The starting design is a 94-residue helical minibinder that rests its first and third helices against the target, a bacterial DUF4357 domain-containing protein.

Target sequence: MCKTFGYFVFSKPKDTVMICDDMLYFKNIMCKRVENGFLVLKGNEVARKYYDYVSSSVKKVIENAKVDDNGILLEDMFFASASSAGSFITGNSVNGLISWKNKSGINLKELI

Starting binder sequence: SEEEEKKKIEEEAQKIAKDMADKIDGLFDILSKNPSDEEKIKISAAIRDLKKDLEKLYEKIKELKKLGEEAKEFEKAYEAHQGNIEELEILLKQ

Computed backbone of the complex, before any changes:
Amino acid sequence: MCKTFGYFVFSKPKDTVMICDDMLYFKNIMCKRVENGFLVLKGNEVARKYYDYVSSSVKKVIENAKVDDNGILLEDMFFASASSAGSFITGNSVNGLISWKNKSGINLKELI
Amino acid sequence: SEEEEKKKIEEEAQKIAKDMADKIDGLFDILSKNPSDEEKIKISAAIRDLKKDLEKLYEKIKELKKLGEEAKEFEKAYEAHQGNIEELEILLKQ
Repeated sequence: MCKTFGYFVFSKPKDTVMICDDMLYFKNIMCKRVENGFLVLKGNEVARKYYDYVSSSVKKVIENAKVDDNGILLEDMFFASASSAGSFITGNSVNGLISWKNKSGINLKELI
Repeated sequence: SEEEEKKKIEEEAQKIAKDMADKIDGLFDILSKNPSDEEKIKISAAIRDLKKDLEKLYEKIKELKKLGEEAKEFEKAYEAHQGNIEELEILLKQ
């Protein structure tokens, strides 16, 4: 049978149309809060330089990510934490609880 | 020399910050996969150790500042790790 492939397990939020409006924003970058994590959406700009102290797993994700010549993500990317999603787009360690906000500007910390 | 001391402290801070980042991501991965009660106990212990690592990072930042460094990058890592530990604690209780 097919093997489960990590961070793409929940890449079809369209099939769950009744999912609440869980869009989160880090400045102009969008991700979608999903059942077991965070989905950074294609079309968003992502970092091209990563500080040495960024986690190895985030660095591996960027090494394998499909990103165009302008730094634009070409497919949705799943992350188990808001902080790893934030690190992926910024290239730095981030506090995901206060960096990601909903459309009303409320920090993720207040939503969980 | 003072320059050698600064470099050593910077290398130590870098290692602490990086090792913490790797641990934190590993713990998030476990939490995202419906951990067992035994795994939750291990995660709780790991969070306690991360808090000790955070204190060590803070002390390295203070040492760098005492030697005239601003240490802004390490301060950002400190604040991020502090928040990540808080996020881990929230998820562990769910």

On binder helix 1, Ala17 and Lys18 lie against target Tyr53. Binder Ala21, Asp22 and Asp25 meet the target's Ser55 to Ser57, and binder Phe28 touches target Ser81. Helix 3 runs from target Tyr51 and Tyr53 past Ser83 to Leu97, Lys109 and Ile112. All structures and binding effects here are computed, and none has been checked by experiment. Mutations always refer to the binder.

## Round 1

Q: What does Asp22Arg do to the starting design?

A: Predicted affinity decreases sharply. The aspartate hydrogen-bonds to both the backbone and side chain of target Ser56, whereas arginine finds no lasting partner. Binder Asp25 also loses its bond to target Ser55. A short, acidic acceptor probably suits the start of this target helix better than a long cation.

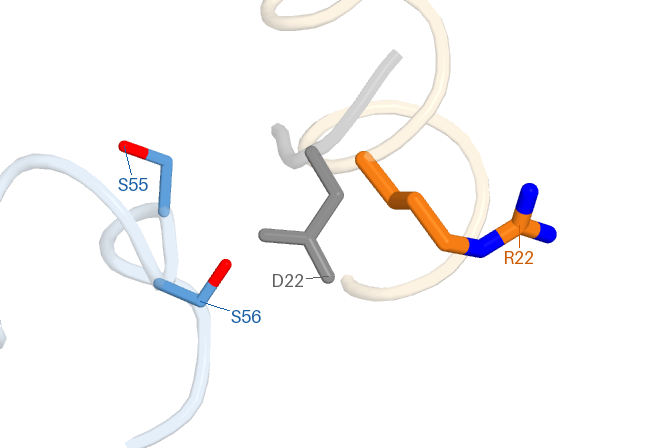
Asp22Arg, with the old side chain in gray, the new one in orange, and target Ser55 and Ser56 in blue. Each close-up shows one of several predicted models, with close polar atoms joined by dashes; the text counts only contacts that most of the models share.

## Round 2

Q: How does Gly83Ser fare?

A: It is predicted to be damaging. Glycine only grazes target Asn95 and Leu97, while serine sits against Asn95 and hydrogen-bonds to it. These added contacts do not explain the decline.

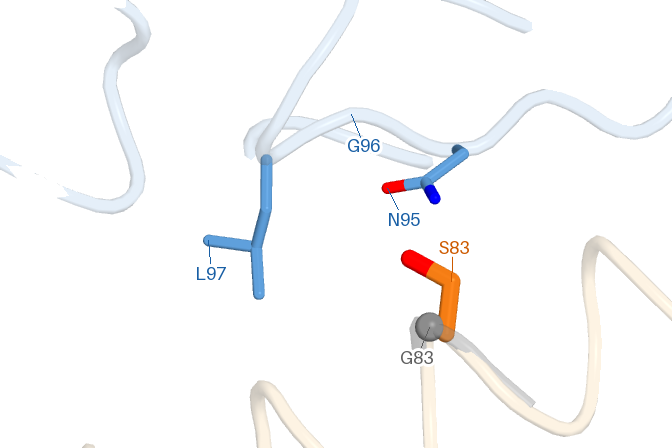
Gly83Ser beside target Asn95, Gly96 and Leu97.

## Round 3

Q: What follows from pairing Phe28Arg with Ala77Gly?

A: The pair is predicted to be severely damaging. Phenylalanine and alanine touch target Ser81 and Tyr53, respectively, but the variant cannot be placed reliably on the target. Losing nonpolar surface or loosening helix 3 with glycine could contribute, though neither mutation is tested alone.

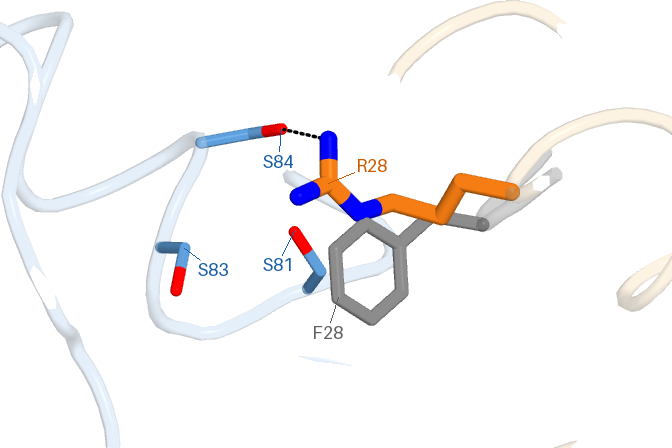
Phe28Arg near target Ser81, Ser83 and Ser84.

## Round 4

Q: What is the effect of Lys76Arg with Glu87Lys?

A: Predicted affinity decreases greatly. Binder Lys76 merely brushes target Asn92, while binder Glu87 hydrogen-bonds to the target's Ala82 backbone and Ser83 and leans on Leu97. The variant has no dependable binding arrangement. Charge reversal is the more drastic change, but this round cannot separate the two.

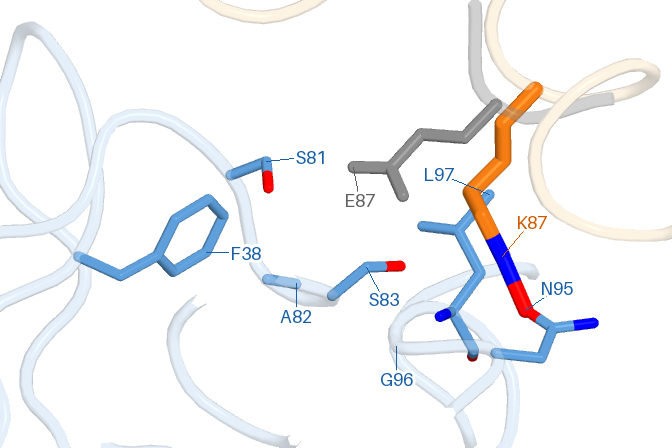
Glu87Lys among target Ala82, Ser83 and Leu97.

## Round 5

Q: How do Gln14Tyr and Glu73Trp affect the design?

A: Together they are predicted to be damaging. Tyrosine rests on target Asp52 and Tyr53, which glutamine hardly reaches. Tryptophan keeps glutamate's contact with target Tyr51 and adds Tyr53. However, binder Ala77 loses touch with target Tyr53, suggesting that the new rings displace existing packing.

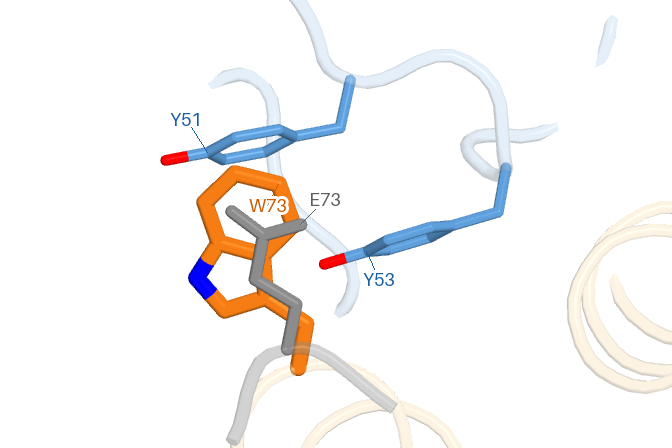
Glu73Trp next to target Tyr51 and Tyr53.

## Round 6

Q: What happens with Ser32Asn?

A: It is predicted to be tolerated, with no clear gain. Serine skims target Asn36 and Ala80, while asparagine contacts both and bonds to the Asn36 backbone. Hydrogen bonds also appear at target Tyr53 and Val94, yet the extra contacts bring no evident benefit. The starting design remains the running best.

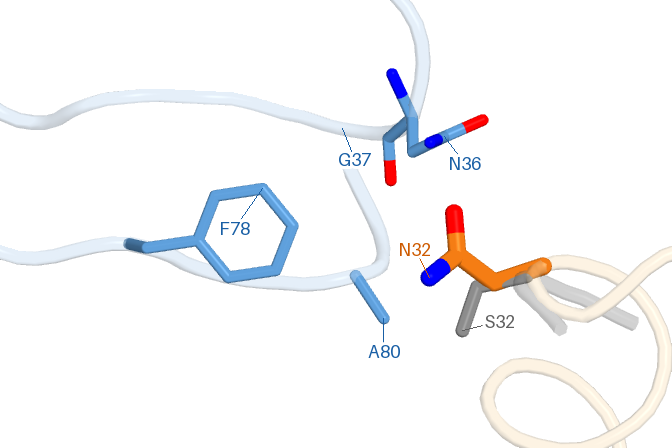
Ser32Asn with target Asn36 and Ala80.

## Round 7

Q: What comes of combining Lys18Gln and His81Arg?

A: Predicted affinity increases greatly. Like lysine, glutamine lies against target Tyr53, but it trades a hydrogen bond to target Ser56 for bonds to the Val54 backbone and Lys59. Histidine scarcely meets target Ser93, whereas arginine bonds to it and to the Tyr53 backbone. Binder Gln14, Asp25 and Asn84 gain bonds to target Asp52, Ser84 and Val94, respectively.

Arginine's reach may help, as may removing a positive charge near target Lys59, but the credit cannot be divided. Both mutations are carried into the running best.

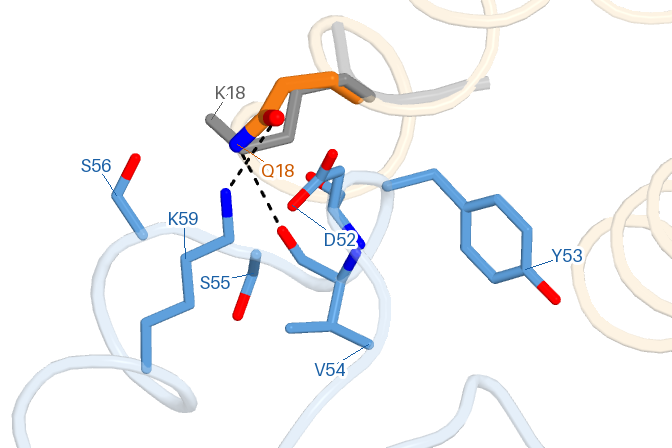
Lys18Gln alongside target Tyr53, Val54, Ser56 and Lys59.

## Round 8

Q: How does the running best respond to Asp25Pro with Glu87Phe?

A: The combination is predicted to be highly damaging. The aspartate hydrogen-bonds to target Ser55, Ser57 and Ser84, and the glutamate to target Ala82 and Ser83. Neither new side chain can make those bonds, and no trustworthy placement emerges. Proline may also distort helix 1, and phenylalanine may crowd its site.

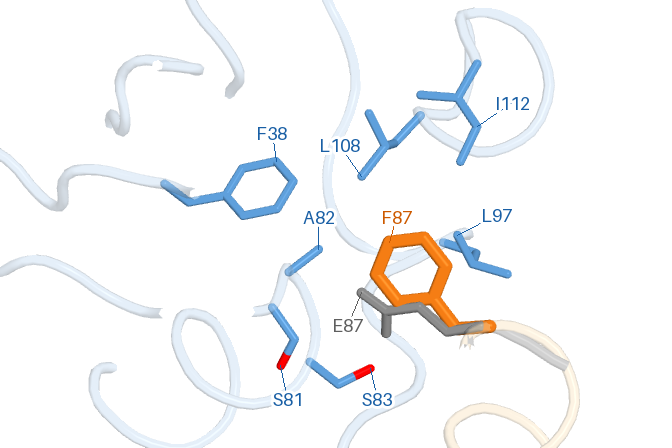
Glu87Phe, with the variant overlaid on the earlier design's pose, near target Phe38, Ala82, Ser83 and Leu97.

## Round 9

Q: What does Glu87Lys do on its own?

A: Predicted affinity decreases steeply. Glutamate engages target Ala82, Ser83 and Leu97, but with lysine the binder's position becomes uncertain. Lysine probably fits poorly against backbone hydrogen-bond donors, and this mutation could be enough to account for round 4.

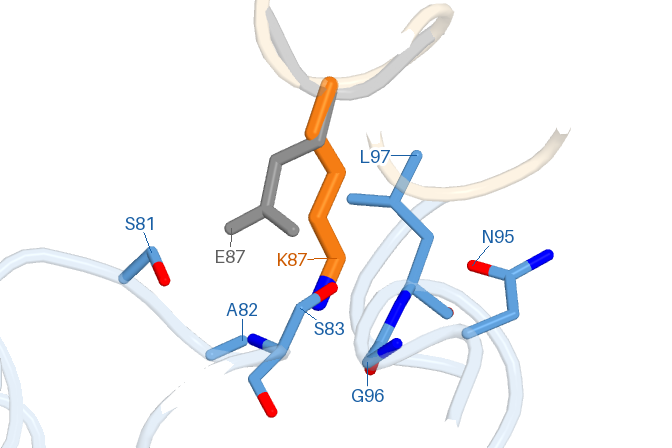
Glu87Lys, with the variant overlaid on the earlier design's pose, beside target Ala82, Ser83 and Leu97.

## Round 10

Q: How do Phe28Leu and Ile90Asn fare together?

A: They are predicted to be very damaging. Leucine preserves phenylalanine's contact with target Ser81. Isoleucine nestles against target Leu97 and Ile112, whereas asparagine only grazes Leu97. Binder Glu87 loses its bond to the target's Ser83 backbone, although binder Gln18 gains one to target Ser56. Lost hydrophobic packing is a plausible cause, but either mutation could contribute.

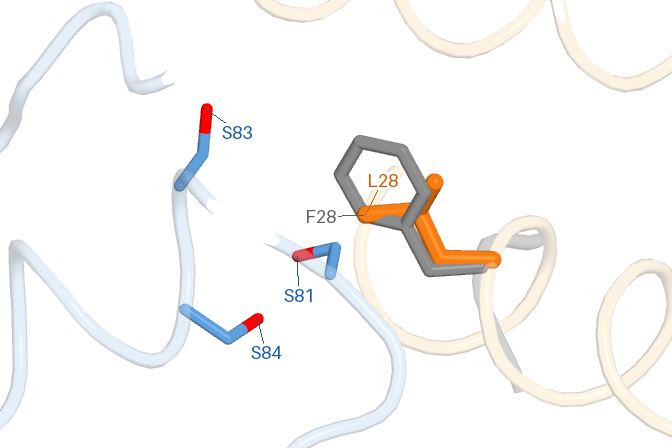
Phe28Leu by target Ser81, Ser83 and Ser84.

## Round 11

Q: What is the result of Ala21Gln?

A: A large decrease in predicted affinity follows. Both side chains touch target Ser55, but the distant binder Glu87 loses its bond to the target's Ser83 backbone. The longer side chain may shift how the whole binder sits.

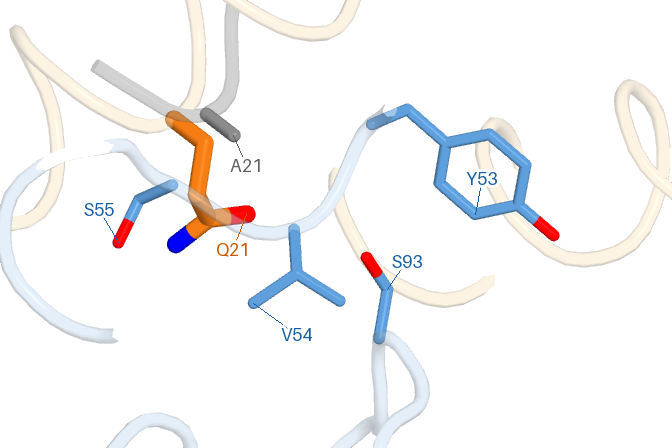
Ala21Gln near target Tyr53, Val54, Ser55 and Ser93.

## Round 12

Q: What about Ala21Leu?

A: It too is predicted to be strongly damaging. Leucine touches target Val54 as well as Ser55, and binder Phe74 reaches target Tyr53. Meanwhile, binder Gln14 and Ala77 lose their contacts with target Asp52 and Tyr53, respectively. Since polar and nonpolar replacements both suffer, size is the likely problem.

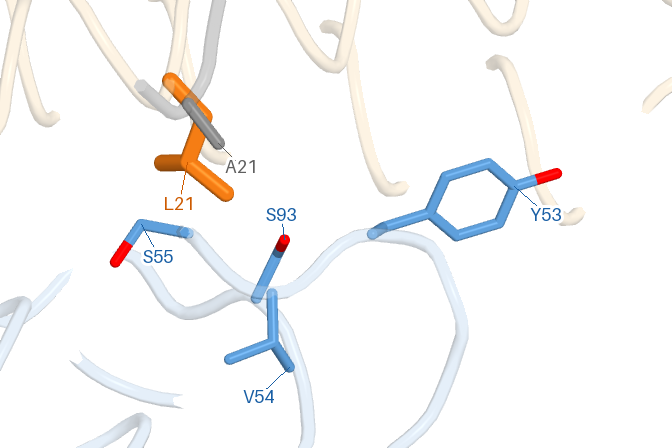
Ala21Leu near target Tyr53, Val54, Ser55 and Ser93.

## Round 13

Q: What happens when Asp22Lys accompanies Ser32Asp?

A: Predicted affinity decreases markedly. Lysine gives up the aspartate's bonds to target Ser56, and binder Gln14 parts from target Asp52. Binder position 32 touches target Ala80 with either side chain. The resemblance to round 1 points toward Asp22Lys, without clearing Ser32Asp.

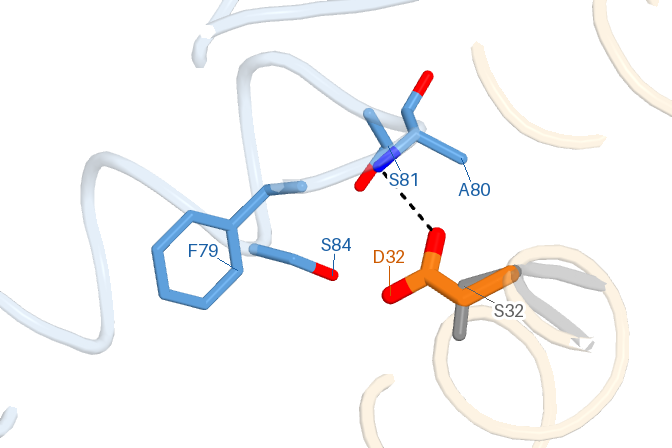
Ser32Asp, with the old binder overlaid on the new pose, beside target Ala80 and Ser81.

## Round 14

Q: What do Gln18Met and Arg81Thr do?

A: The pair is predicted to be damaging. Methionine stays against target Tyr53 but lacks glutamine's bonds to Val54 and Lys59. Threonine makes no stable contact, forfeiting arginine's bonds to target Tyr53 and Ser93. Bonds to target Asp52 and Ser84 also vanish. New packing elsewhere apparently cannot replace this polar network.

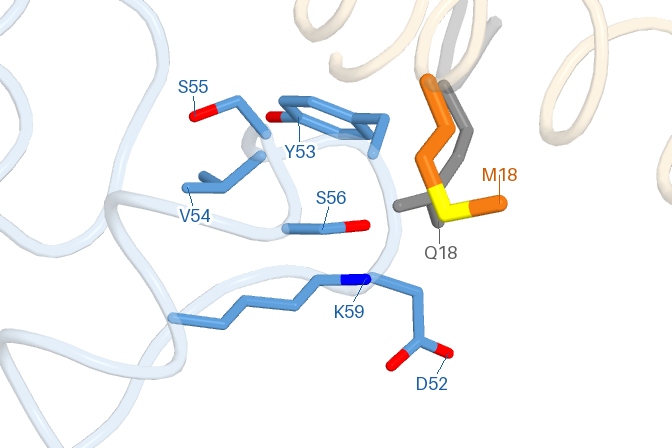
Gln18Met alongside target Tyr53, Val54 and Lys59.

## Round 15

Q: How does Ala21Met fare?

A: Predicted affinity decreases sharply. Methionine adds target Val54 to alanine's Ser55 contact, and binder Gln14 switches its bond from the backbone of target Asp52 to the side chain. Even a flexible residue seems too bulky here.

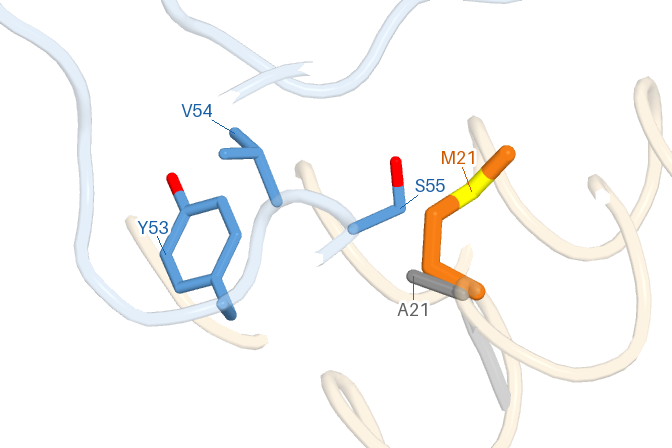
Ala21Met next to target Tyr53, Val54 and Ser55.

## Round 16

Q: What is the effect of Glu87Ala?

A: It is predicted to be tolerated, though it does not replace the running best. Alanine keeps the contact with target Leu97 but drops glutamate's bonds to Ala82 and Ser83. Bonds to target Ser84 and Val94 also go, while binder Glu73 gains possibly compensating ones to target Tyr51 and Tyr53. The harm from Glu87Lys therefore seems to come from what lysine introduces.

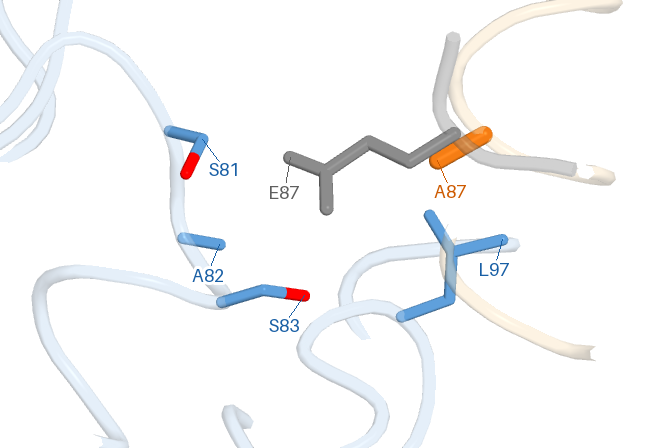
Glu87Ala among target Ala82, Ser83 and Leu97.

## Round 17

Q: What follows from Glu73Gln?

A: Predicted affinity is essentially unchanged, and the mutation is not kept. Glutamine retains glutamate's contact with target Tyr51 and adds Tyr53, so the negative charge appears dispensable.

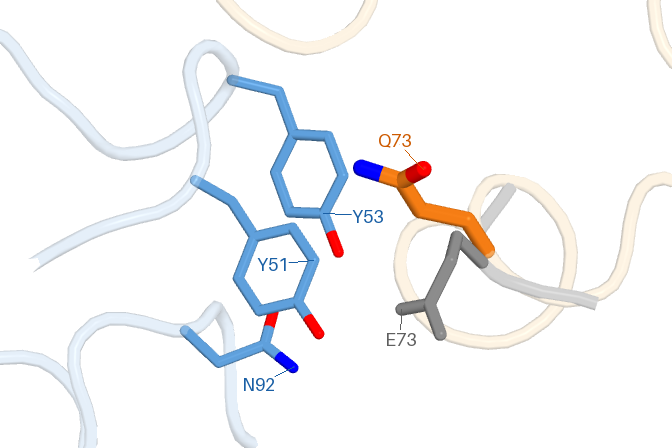
Glu73Gln with target Tyr51, Tyr53 and Asn92.

## Round 18

Q: How does the design respond to Ala77Val?

A: The mutation is predicted to be advantageous and joins the running best. Both residues sit on helix 3 against target Tyr53, so no new partner explains the gain. Valine's two extra methyl groups may cover the aromatic ring more fully.

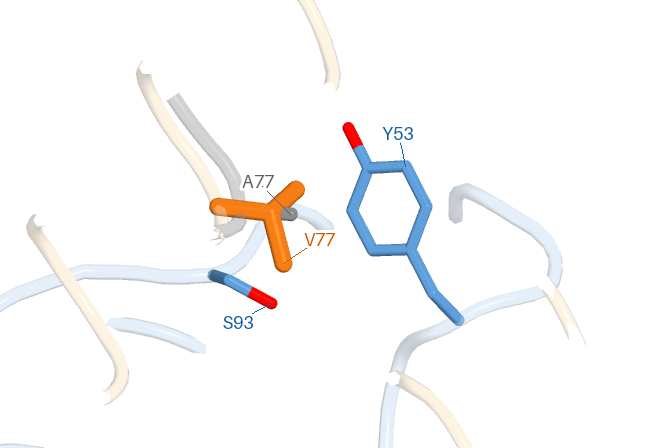
Ala77Val beside target Tyr53 and Ser93.

## Round 19

Q: What does Ile43Val do?

A: It is predicted to be tolerated, without improving on the running best, and is left out. Neither side chain at this helix 2 position makes lasting contact with the target. Binder Asp25 loses its packing against target Ser55 at no apparent cost.

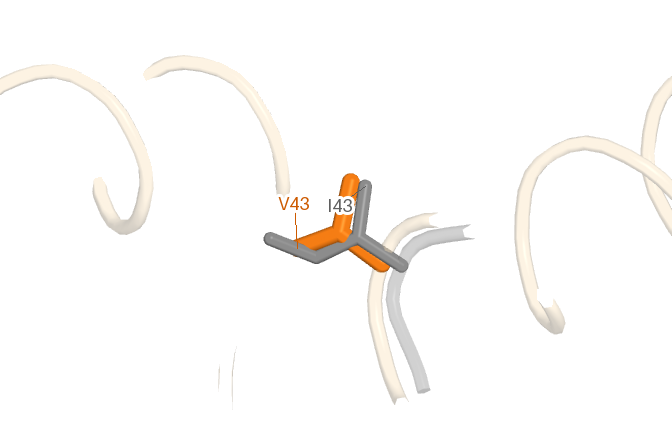
Ile43Val, with no target residue close enough to be drawn.

## The overall best design

The best design carries Lys18Gln, Ala77Val and His81Arg. Its predicted affinity is far above that of the start, and its interface is modeled with confidence.

Final binder sequence: SEEEEKKKIEEEAQKIAQDMADKIDGLFDILSKNPSDEEKIKISAAIRDLKKDLEKLYEKIKELKKLGEEAKEFEKVYEARQGNIEELEILLKQ

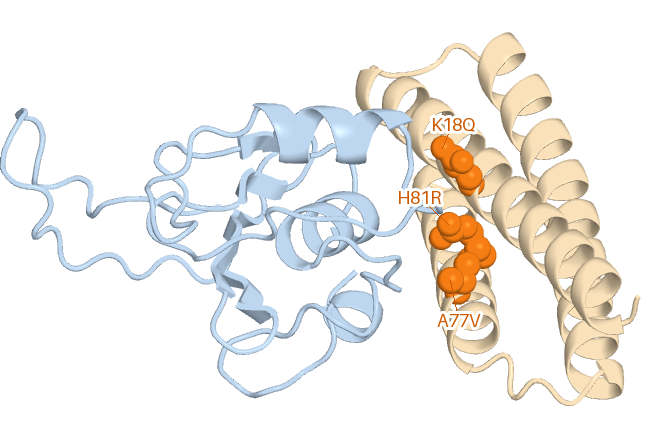
The whole final complex, with the target in pale blue, the binder in pale orange and the side chains that differ from the start as orange spheres.

## What this target wants from a binder

On binder helix 1, the predictions favor short hydrogen-bond acceptors, Asp22 and Asp25, facing the target's serines, with a small Ala21 against target Ser55. Around target Tyr53, they favor a compact hydrophobic valine at binder position 77 and the pairing of Gln18 with Arg81. In the final model, that arginine keeps its hydrogen bonds while the glutamine retains only its packing.

Binder Phe28, over target Ser81, and Ile90, against target Leu97 and Ile112, appear worth preserving, although their evidence, like that for binder Asp25, comes only from paired mutations. Binder position 87 accepts glutamate or alanine, and position 73 glutamate or glutamine.

The predictions disfavor positive charge at binder positions 22 and 87, larger residues at 21, serine in place of Gly83, and aromatic rings at 14 and 73 together. Extra contacts alone are a poor guide, since several variants add them with no increase in predicted affinity.